# A nanobody against an Amborella lipid-transfer protein

An asparagine stands out on the first helix of the non-specific lipid-transfer protein from Amborella trichopoda, a polar side chain amid glycine, proline, valine and isoleucine. That helix and its neighboring loops formed the site for a designed nanobody. None of these binders was made or assayed, and all structures and binding effects are predictions.

Target: MENIGPCVNYLVIKNGTGTPSTDCCTGVKNLKGMANTTENRRAICNCLENEAAKIPQIDPQAVKMLPEKCRVTLGFPISLNTTCSSIQ

Starting nanobody: QVQLVESGGGVVQAGGSLRLSCAASGSFDRIILMAWYRQAPGNVRRLVAAIDFEDGATNYEDSVRGRFTISRDNAENTVSLQMNSLKPEDTAIYYCNVYAYNPARSKFIISWGQGTQVTVSS

The two are predicted to dock like this:
Amino acid sequence: MENIGPCVNYLVIKNGTGTPSTDCCTGVKNLKGMANTTENRRAICNCLENEAAKIPQIDPQAVKMLPEKCRVTLGFPISLNTTCSSIQ
Amino acid sequence: QVQLVESGGGVVQAGGSLRLSCAASGSFDRIILMAWYRQAPGNVRRLVAAIDFEDGATNYEDSVRGRFTISRDNAENTVSLQMNSLKPEDTAIYYCNVYAYNPARSKFIISWGQGTQVTVSS
Repeated sequence: MENIGPCVNYLVIKNGTGTPSTDCCTGVKNLKGMANTTENRRAICNCLENEAAKIPQIDPQAVKMLPEKCRVTLGFPISLNTTCSSIQ
Repeated sequence: QVQLVESGGGVVQAGGSLRLSCAASGSFDRIILMAWYRQAPGNVRRLVAAIDFEDGATNYEDSVRGRFTISRDNAENTVSLQMNSLKPEDTAIYYCNVYAYNPARSKFIISWGQGTQVTVSS
């Protein structure tokens, strides 16, 4: 989860508009590199859901659009409502 | 560890003003953002205003836009909320929130204040 900590400004201040910071998008790219097995993708999903519970009223659409805003193709969705065990 | 000290709450008549203040201290290199949230009885905690501590960008809940102003003091690690034209609907416990970074641990720290009561009487 430390990889996307820099995204908090984008998620809370910008409410999902505009462009995420360079540090935020570097973190998203690092998640892509870590998501090389089904086990790792599910672990990332669970970690994201646990961290999202700590931020009141985060916009789920802003989280979902984050890879696109950073020009990163993850190959799996990131969403606050994803059932992590269903991820391939 | 980050400690937050909130001040400035109280009781005020509708149409009045209050200024909340929150100072952060502890083991961190820099603050990323600070925010004020509020919680009325029976409701969830909701964002009131947030400010980026580096560039000063802000976000406000629609119901307070134009009435509340969030500001920062980077030298004192302090966020303030100027609340003007207060309404009974603004009655809530107001919580200070901080996101800070400790580079020695590559760790983001999230901390909350204990809350300060704001009561707006008609």

Numbering is sequential along each chain, not by an antibody scheme, and all mutations were in the binder. At the start, binder Asp52 hydrogen-bonded to that asparagine, target Asn9, while binder Leu33 lay across target Val8, Asn9, Val12 and Ile13. Binder Tyr37 and Trp112, both in the framework, rested on target Pro56. Each round was built on and compared with the running best, initially this design.

## CDR2 and CDR3 along the first helix

Round 1, N59D with S106A, left predicted affinity about the same and was not kept. In CDR2, Asn59 had hydrogen-bonded to the backbone of target Val12 and leaned on Ile13. Aspartate, lacking the amide donor, only grazed them, while CDR3 position 106 stayed marginal. A new salt bridge from binder Arg30 to target Asp23 may have helped offset the losses.

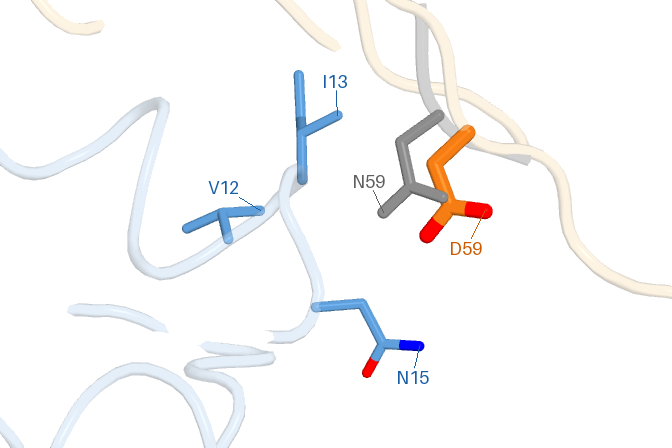
N59D near target Val12, Ile13 and Asn15, with the old side chain gray, the new one orange and target residues blue. Throughout, dashed lines are the polar contacts of just the one model drawn; the text goes by what most predictions agree on, which may be fewer bonds.

Round 2 combined L33K, N59H, Y99P and F108L and ranked far worse, with no reliable pose. All of these positions had engaged the target, with binder Tyr99 against Val8 and Ile55, and binder Phe108 against Gly5 and Pro6. A charge on the nonpolar patch and a proline in CDR3 were both plausible culprits.

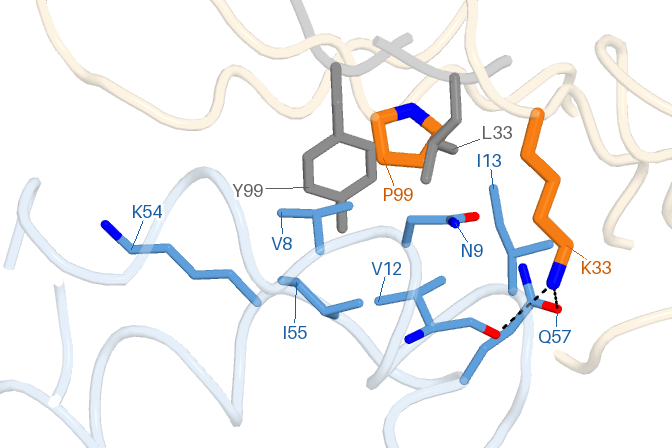
L33K and Y99P with target Val8, Val12, Ile13 and Ile55.

In round 3, K107D and F108W made no appreciable difference to the ranking. Trp108 lay against target Glu2 and Gly5 but lacked the Pro6 contact and backbone hydrogen bond to Glu2 that Phe108 had made. Asp107 brought a like charge near target Glu2. The starting design stood.

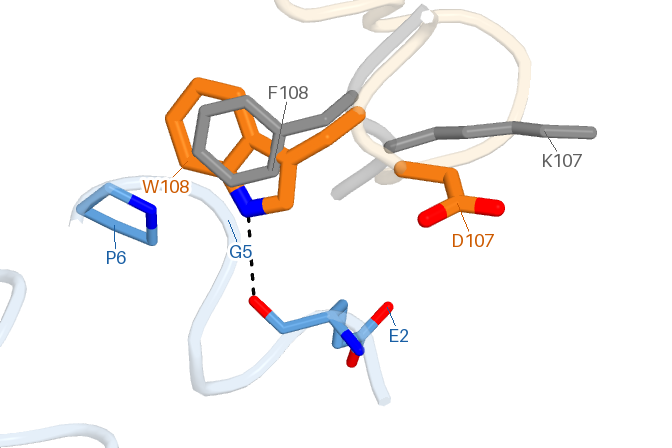
F108W and K107D beside target Glu2, Gly5 and Pro6.

Round 4 changed CDR2 with I51T, D52T, A57V and T58D, and was predicted to weaken binding greatly. No dependable complex emerged. Binder positions 51, 57 and 58 had only skimmed target Ile13, so losing the Asp52 carboxylate that bonded to target Asn9 was the most obvious suspect.

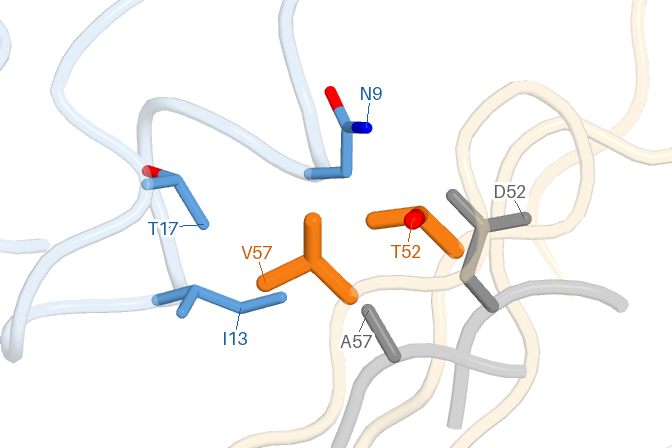
D52T and A57V with target Asn9, Ile13 and Thr17.

## CDR1 and the start of the helix

I32Y and F108T, in round 5, were predicted to strengthen binding and became the running best. Ile32 in CDR1 had hardly reached target Val8 and Asn9, whereas Tyr32 covered Gly5, Pro6 and Val8. Thr108 largely vacated the surface Phe108 had occupied. Glycine and proline offer a good seat for a ring, and CDR1 seemed to take over that seat from CDR3.

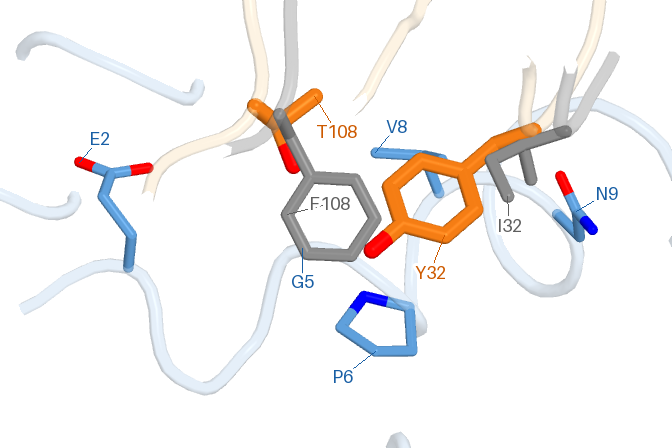
I32Y and F108T around target Gly5, Pro6 and Val8.

With Y32M, A50P, A57I and Y99D, round 6 ranked worse. Met32 found no stable contact, and Asp99 gave up the tyrosine's packing on target Val8 and Ile55. Binder Pro50 and Ile57 did meet target Ile13, but the pose shifted, pulling binder Leu33 off Val8 and Val12, and binder Tyr37 off Pro56. Losing both rings probably outweighed the new contacts.

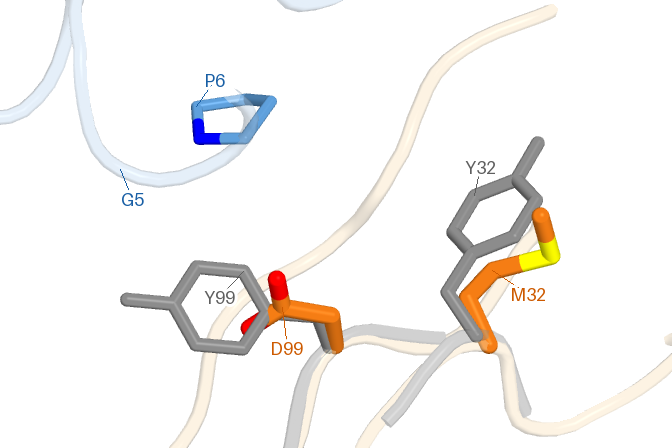
Y99D and Y32M near target Gly5 and Pro6, with the old binder laid onto the new pose.

Predicted affinity was also lower for Y32H and Y99S in round 7. Both replacements still touched target Val8, but His32 lost Gly5 and Pro6, and Ser99 lost Ile55. Binder Ile110 picked up Ile55, apparently without making up for the smaller, more polar side chains.

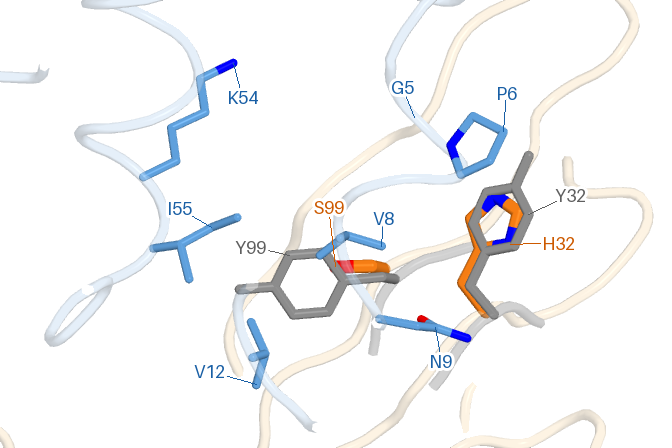
Y32H and Y99S with target Gly5, Pro6, Val8 and Ile55.

Round 8, S106R with T108V, ranked about level with the running best and was set aside. Arg106 found no lasting partner, where serine had brushed target Glu2. Val108 settled on target Gly5 while binder Tyr32 lost Gly5 and Val8, suggesting that these positions competed for one surface.

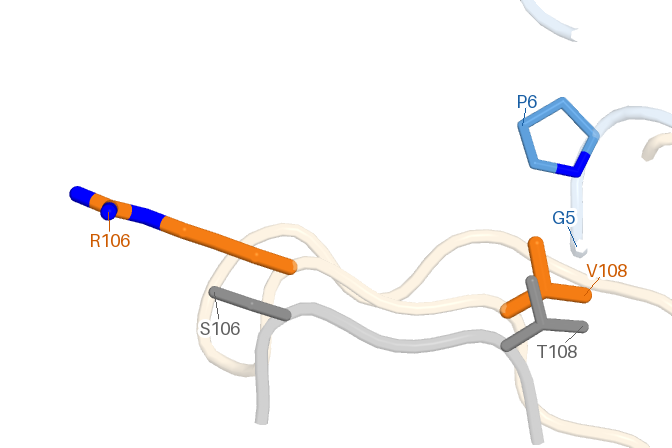
T108V and S106R near target Gly5 and Pro6.

K107R and T108I, in round 9, were expected to hurt binding. Ile108 reached target Gly5 and Val8, adding packing that threonine had lacked. However, position 107, formerly just within reach of target Glu2, now put a positive charge near target Lys54, and that repulsion may have contributed.

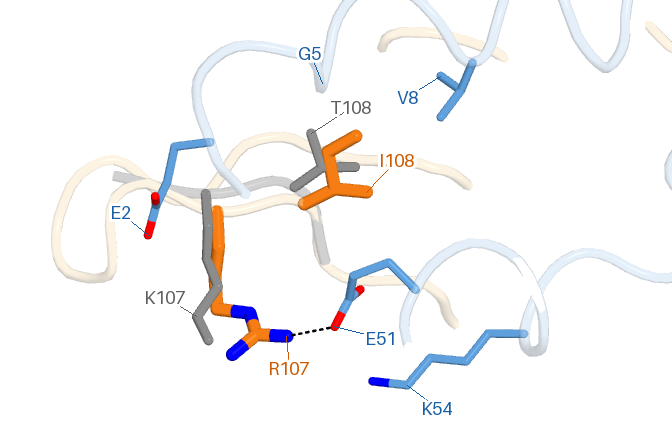
T108I and K107R with target Gly5, Val8, Glu51 and Lys54.

## The Val12 and Ile13 patch

Round 10 paired A50L with N59I and ranked far worse, yielding no trustworthy pose. Binder Ala50 had sat at the edge of target Val12 and Ile13, where leucine might have seemed a natural fit. It may have lacked room, and Ile59 could not replace the asparagine's hydrogen bond to the target backbone.

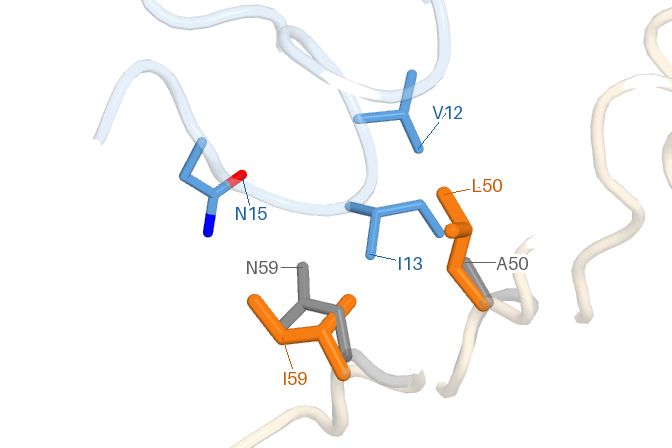
N59I and A50L near target Val12 and Ile13, with the variant laid onto the earlier design's pose.

For Y32L and L33D in round 11, predicted affinity was much lower, and the binder could not be placed with confidence. Together the original residues had covered the target helix from Gly5 to Ile13. The pair removed a ring and put a carboxylate where it would probably be costly to bury.

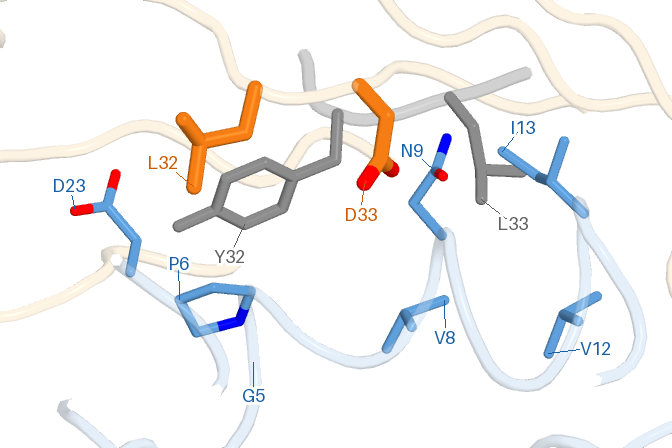
Y32L and L33D along target Gly5, Pro6, Val8, Val12 and Ile13.

Round 12 brought Y32H, A57Q, N59W and Y99F, and ranked worse. Gln57 hydrogen-bonded to target Lys14 and the Ile13 backbone, and Trp59 traded its predecessor's hydrogen bond for broader packing. But His32 left the helix start, and Phe99 exchanged target Ile55 for Gly5. As in round 6, the pose shifted, costing binder Leu33 and Tyr37 contacts that CDR2 apparently could not replace.

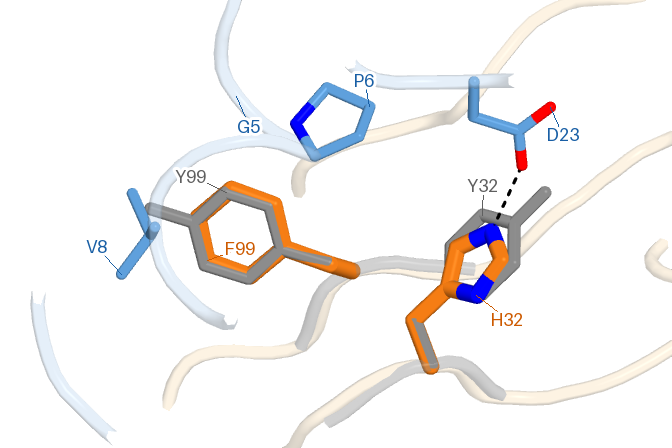
Y32H and Y99F with target Gly5, Pro6, Val8 and Asp23, the old binder laid onto the new pose.

The round 13 set, L33I, I51Y, Y99K and I110A, was predicted to diminish binding sharply and gave no credible pose. Lys99 replaced a ring lying on target Val8 and Ile55 with a charge, near target Lys54, which binder Ile110 had touched. That was a likely liability, though the other mutations could have shared the blame.

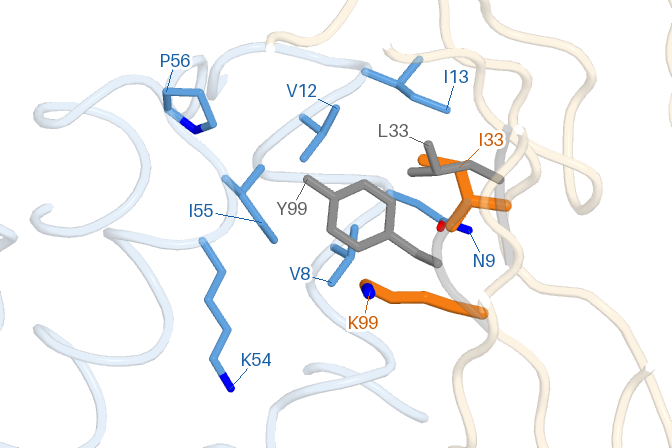
L33I and Y99K with target Val8, Val12, Lys54 and Ile55.

## The N-terminus, Lys54 and the central helix

Round 14, with A57S, Y101W, K107D and I110A, ranked better and was carried forward. Trp101 reached target Asn3, where tyrosine had made no consistent contact. Ser57 stayed peripheral, and Asp107 drew away from target Glu2. Ala110 still met target Lys54, binder Tyr99 now packed there and hydrogen-bonded to its backbone, and the Thr108 backbone bonded to it too. The smaller alanine may have let CDR3 settle closer, though no mutation was isolated.

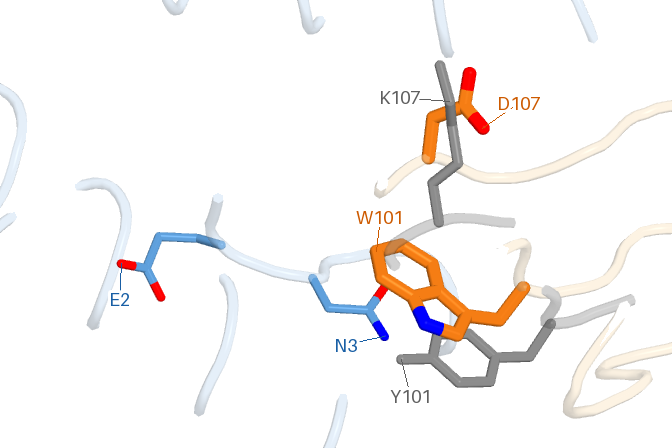
K107D and Y101W near target Glu2 and Asn3.

In round 15, L33V and S106K were predicted to boost binding, giving a new running best. Val33 kept target Val8 and Ile13 but let go of Asn9 and Val12. Lys106, like the serine, only brushed target Met1, and binder Tyr32 lost Val8. The contacts did not explain the gain.

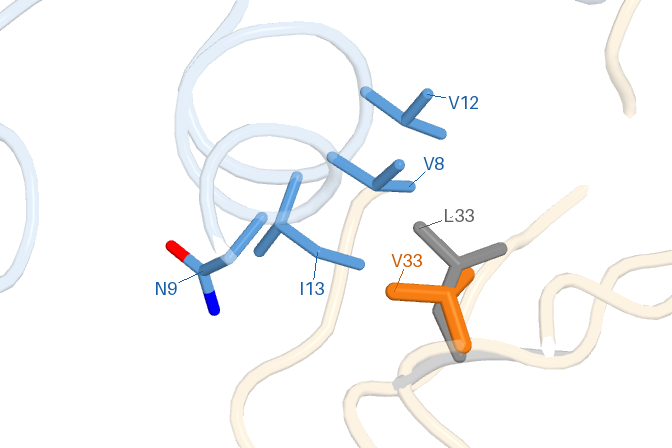
L33V facing target Val8, Asn9, Val12 and Ile13.

A50N and S57A, in round 16, ranked far worse. Asn50 and the Ala57 backbone, at previously marginal positions, both hydrogen-bonded to target Asn9. Yet binder Tyr32, Asn59 and Tyr99 lost their bonds to target Asn3, Val12 and Lys54, respectively, and binder Glu54 approached the like-charged target Asp23. Since earlier running bests had carried Ala57, suspicion fell mainly on Asn50.

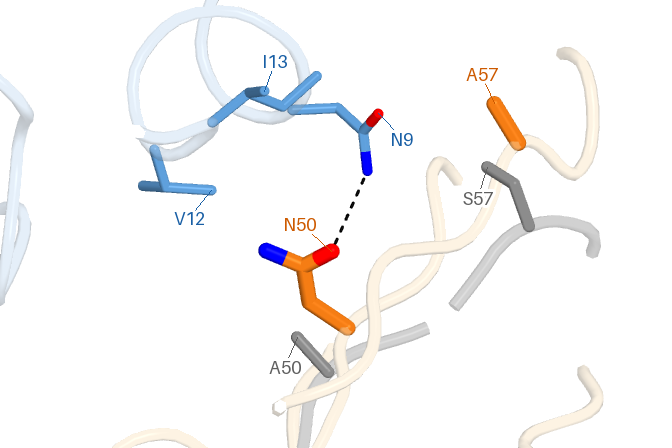
A50N and S57A with target Asn9, Val12 and Ile13.

Predicted affinity was higher with T58F and W101D in round 17, and both were kept. Phe58 skimmed target Ile13 just as threonine had, and Asp101 gave up the tryptophan's contact with target Asn3. The benefit was probably indirect: binder Ser57 gained a hydrogen bond to target Asn9, and binder Lys106 came to rest on Met1 and Glu2.

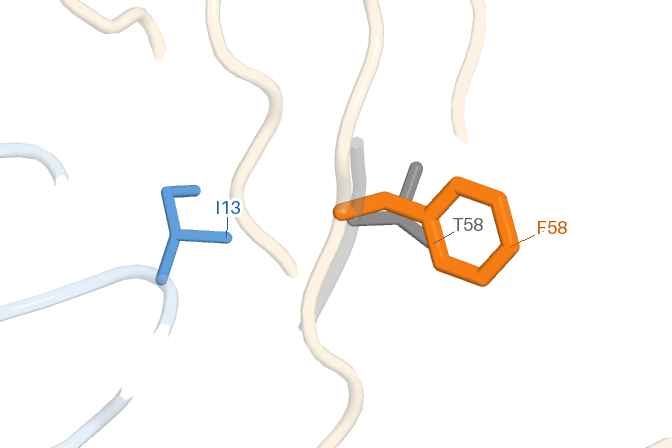
T58F beside target Ile13.

Round 18, Y32T with T108I, was expected to hurt binding. Thr32 scarcely reached target Gly5, where tyrosine had covered Gly5 and Pro6 and hydrogen-bonded to Asn3. Ile108 packed on target Gly5 and Val8 and kept the backbone bonds to Glu51 and Lys54, but lacked threonine's hydroxyl for Glu51. The salt bridges from binder Arg30 and Lys106 also went, and the added packing seemed a poor exchange.

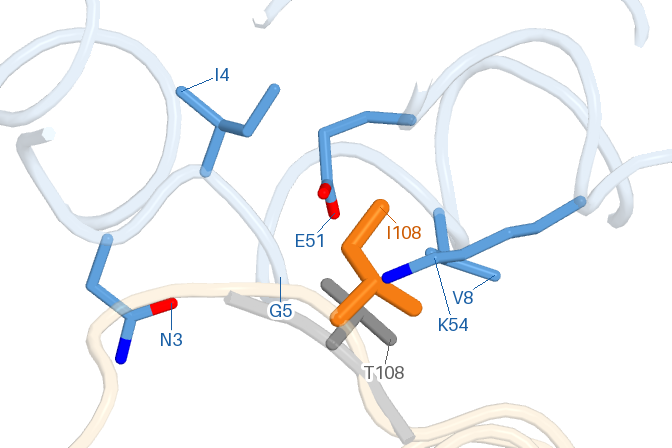
T108I with target Gly5, Val8, Glu51 and Lys54.

Round 19 introduced A50Y, S57Y, D107N and A110D and was predicted to weaken binding severely, leaving no convincing pose. The tyrosines probably crowded the helix, and one replaced the serine bonded to target Asn9. Asn107 removed the charge behind a salt bridge that Asp107 had by then formed with target Lys54, and Asp110 put a charge where alanine had packed.

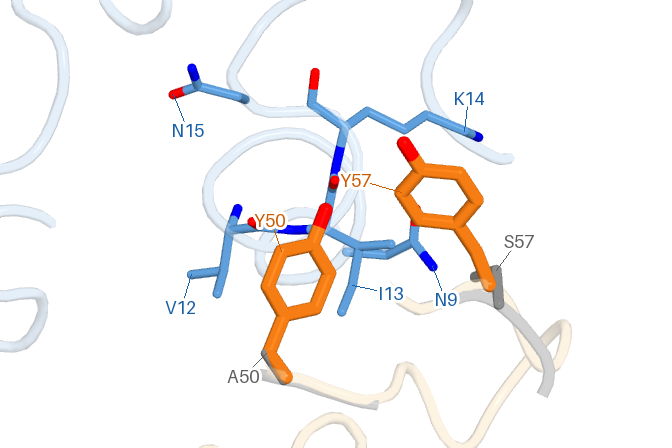
A50Y and S57Y near target Asn9, Val12 and Ile13, with the variant laid onto the earlier design's pose.

## What the site favors

The best design overall came from round 17. It ranked far better than the start and had a confidently predicted interface.

Its sequence: QVQLVESGGGVVQAGGSLRLSCAASGSFDRIYVMAWYRQAPGNVRRLVAAIDFEDGSFNYEDSVRGRFTISRDNAENTVSLQMNSLKPEDTAIYYCNVYADNPARKDTIASWGQGTQVTVSS

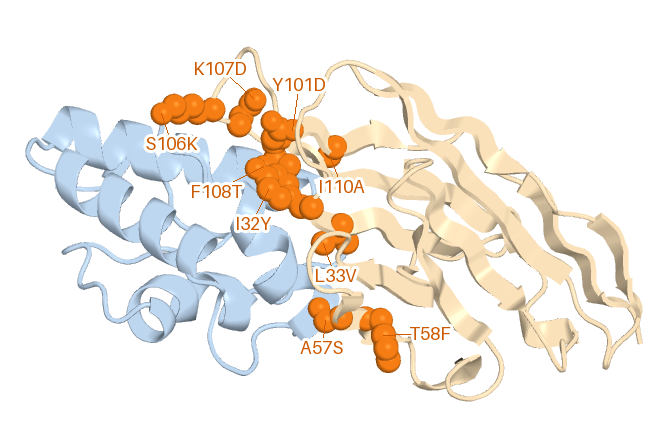
The final complex, with the target pale blue, the binder pale orange and side chains that differ from the start as orange spheres.

Along the target's first helix, the predictions favor tyrosine at binder position 32 over Gly5 and Pro6, and a compact hydrophobic residue such as valine at 33 against Val8 and Ile13. They favor polar partners nearby: binder Asp52 and Ser57 for target Asn9, and binder Asn59 for the Val12 backbone.

On the adjoining surface, they favor binder Tyr99 bridging target Val8, Lys54 and Ile55, a small residue at 110, and threonine at 108 for target Glu51. Binder Tyr37 and Trp112 hold target Pro56. Complementary charges line the rim, with binder Arg30 meeting target Asp23, Lys106 meeting Glu2, and Asp107 meeting Lys54, despite lying near Glu51.

The predictions argue against enlarging binder Ala50, putting a charge at 33, replacing the tyrosine at 32 or 99, or using isoleucine at 108. Because every round combined mutations, these preferences are inferences from recurring patterns. Extra contacts often failed to raise predicted affinity when established ones around the helix were lost.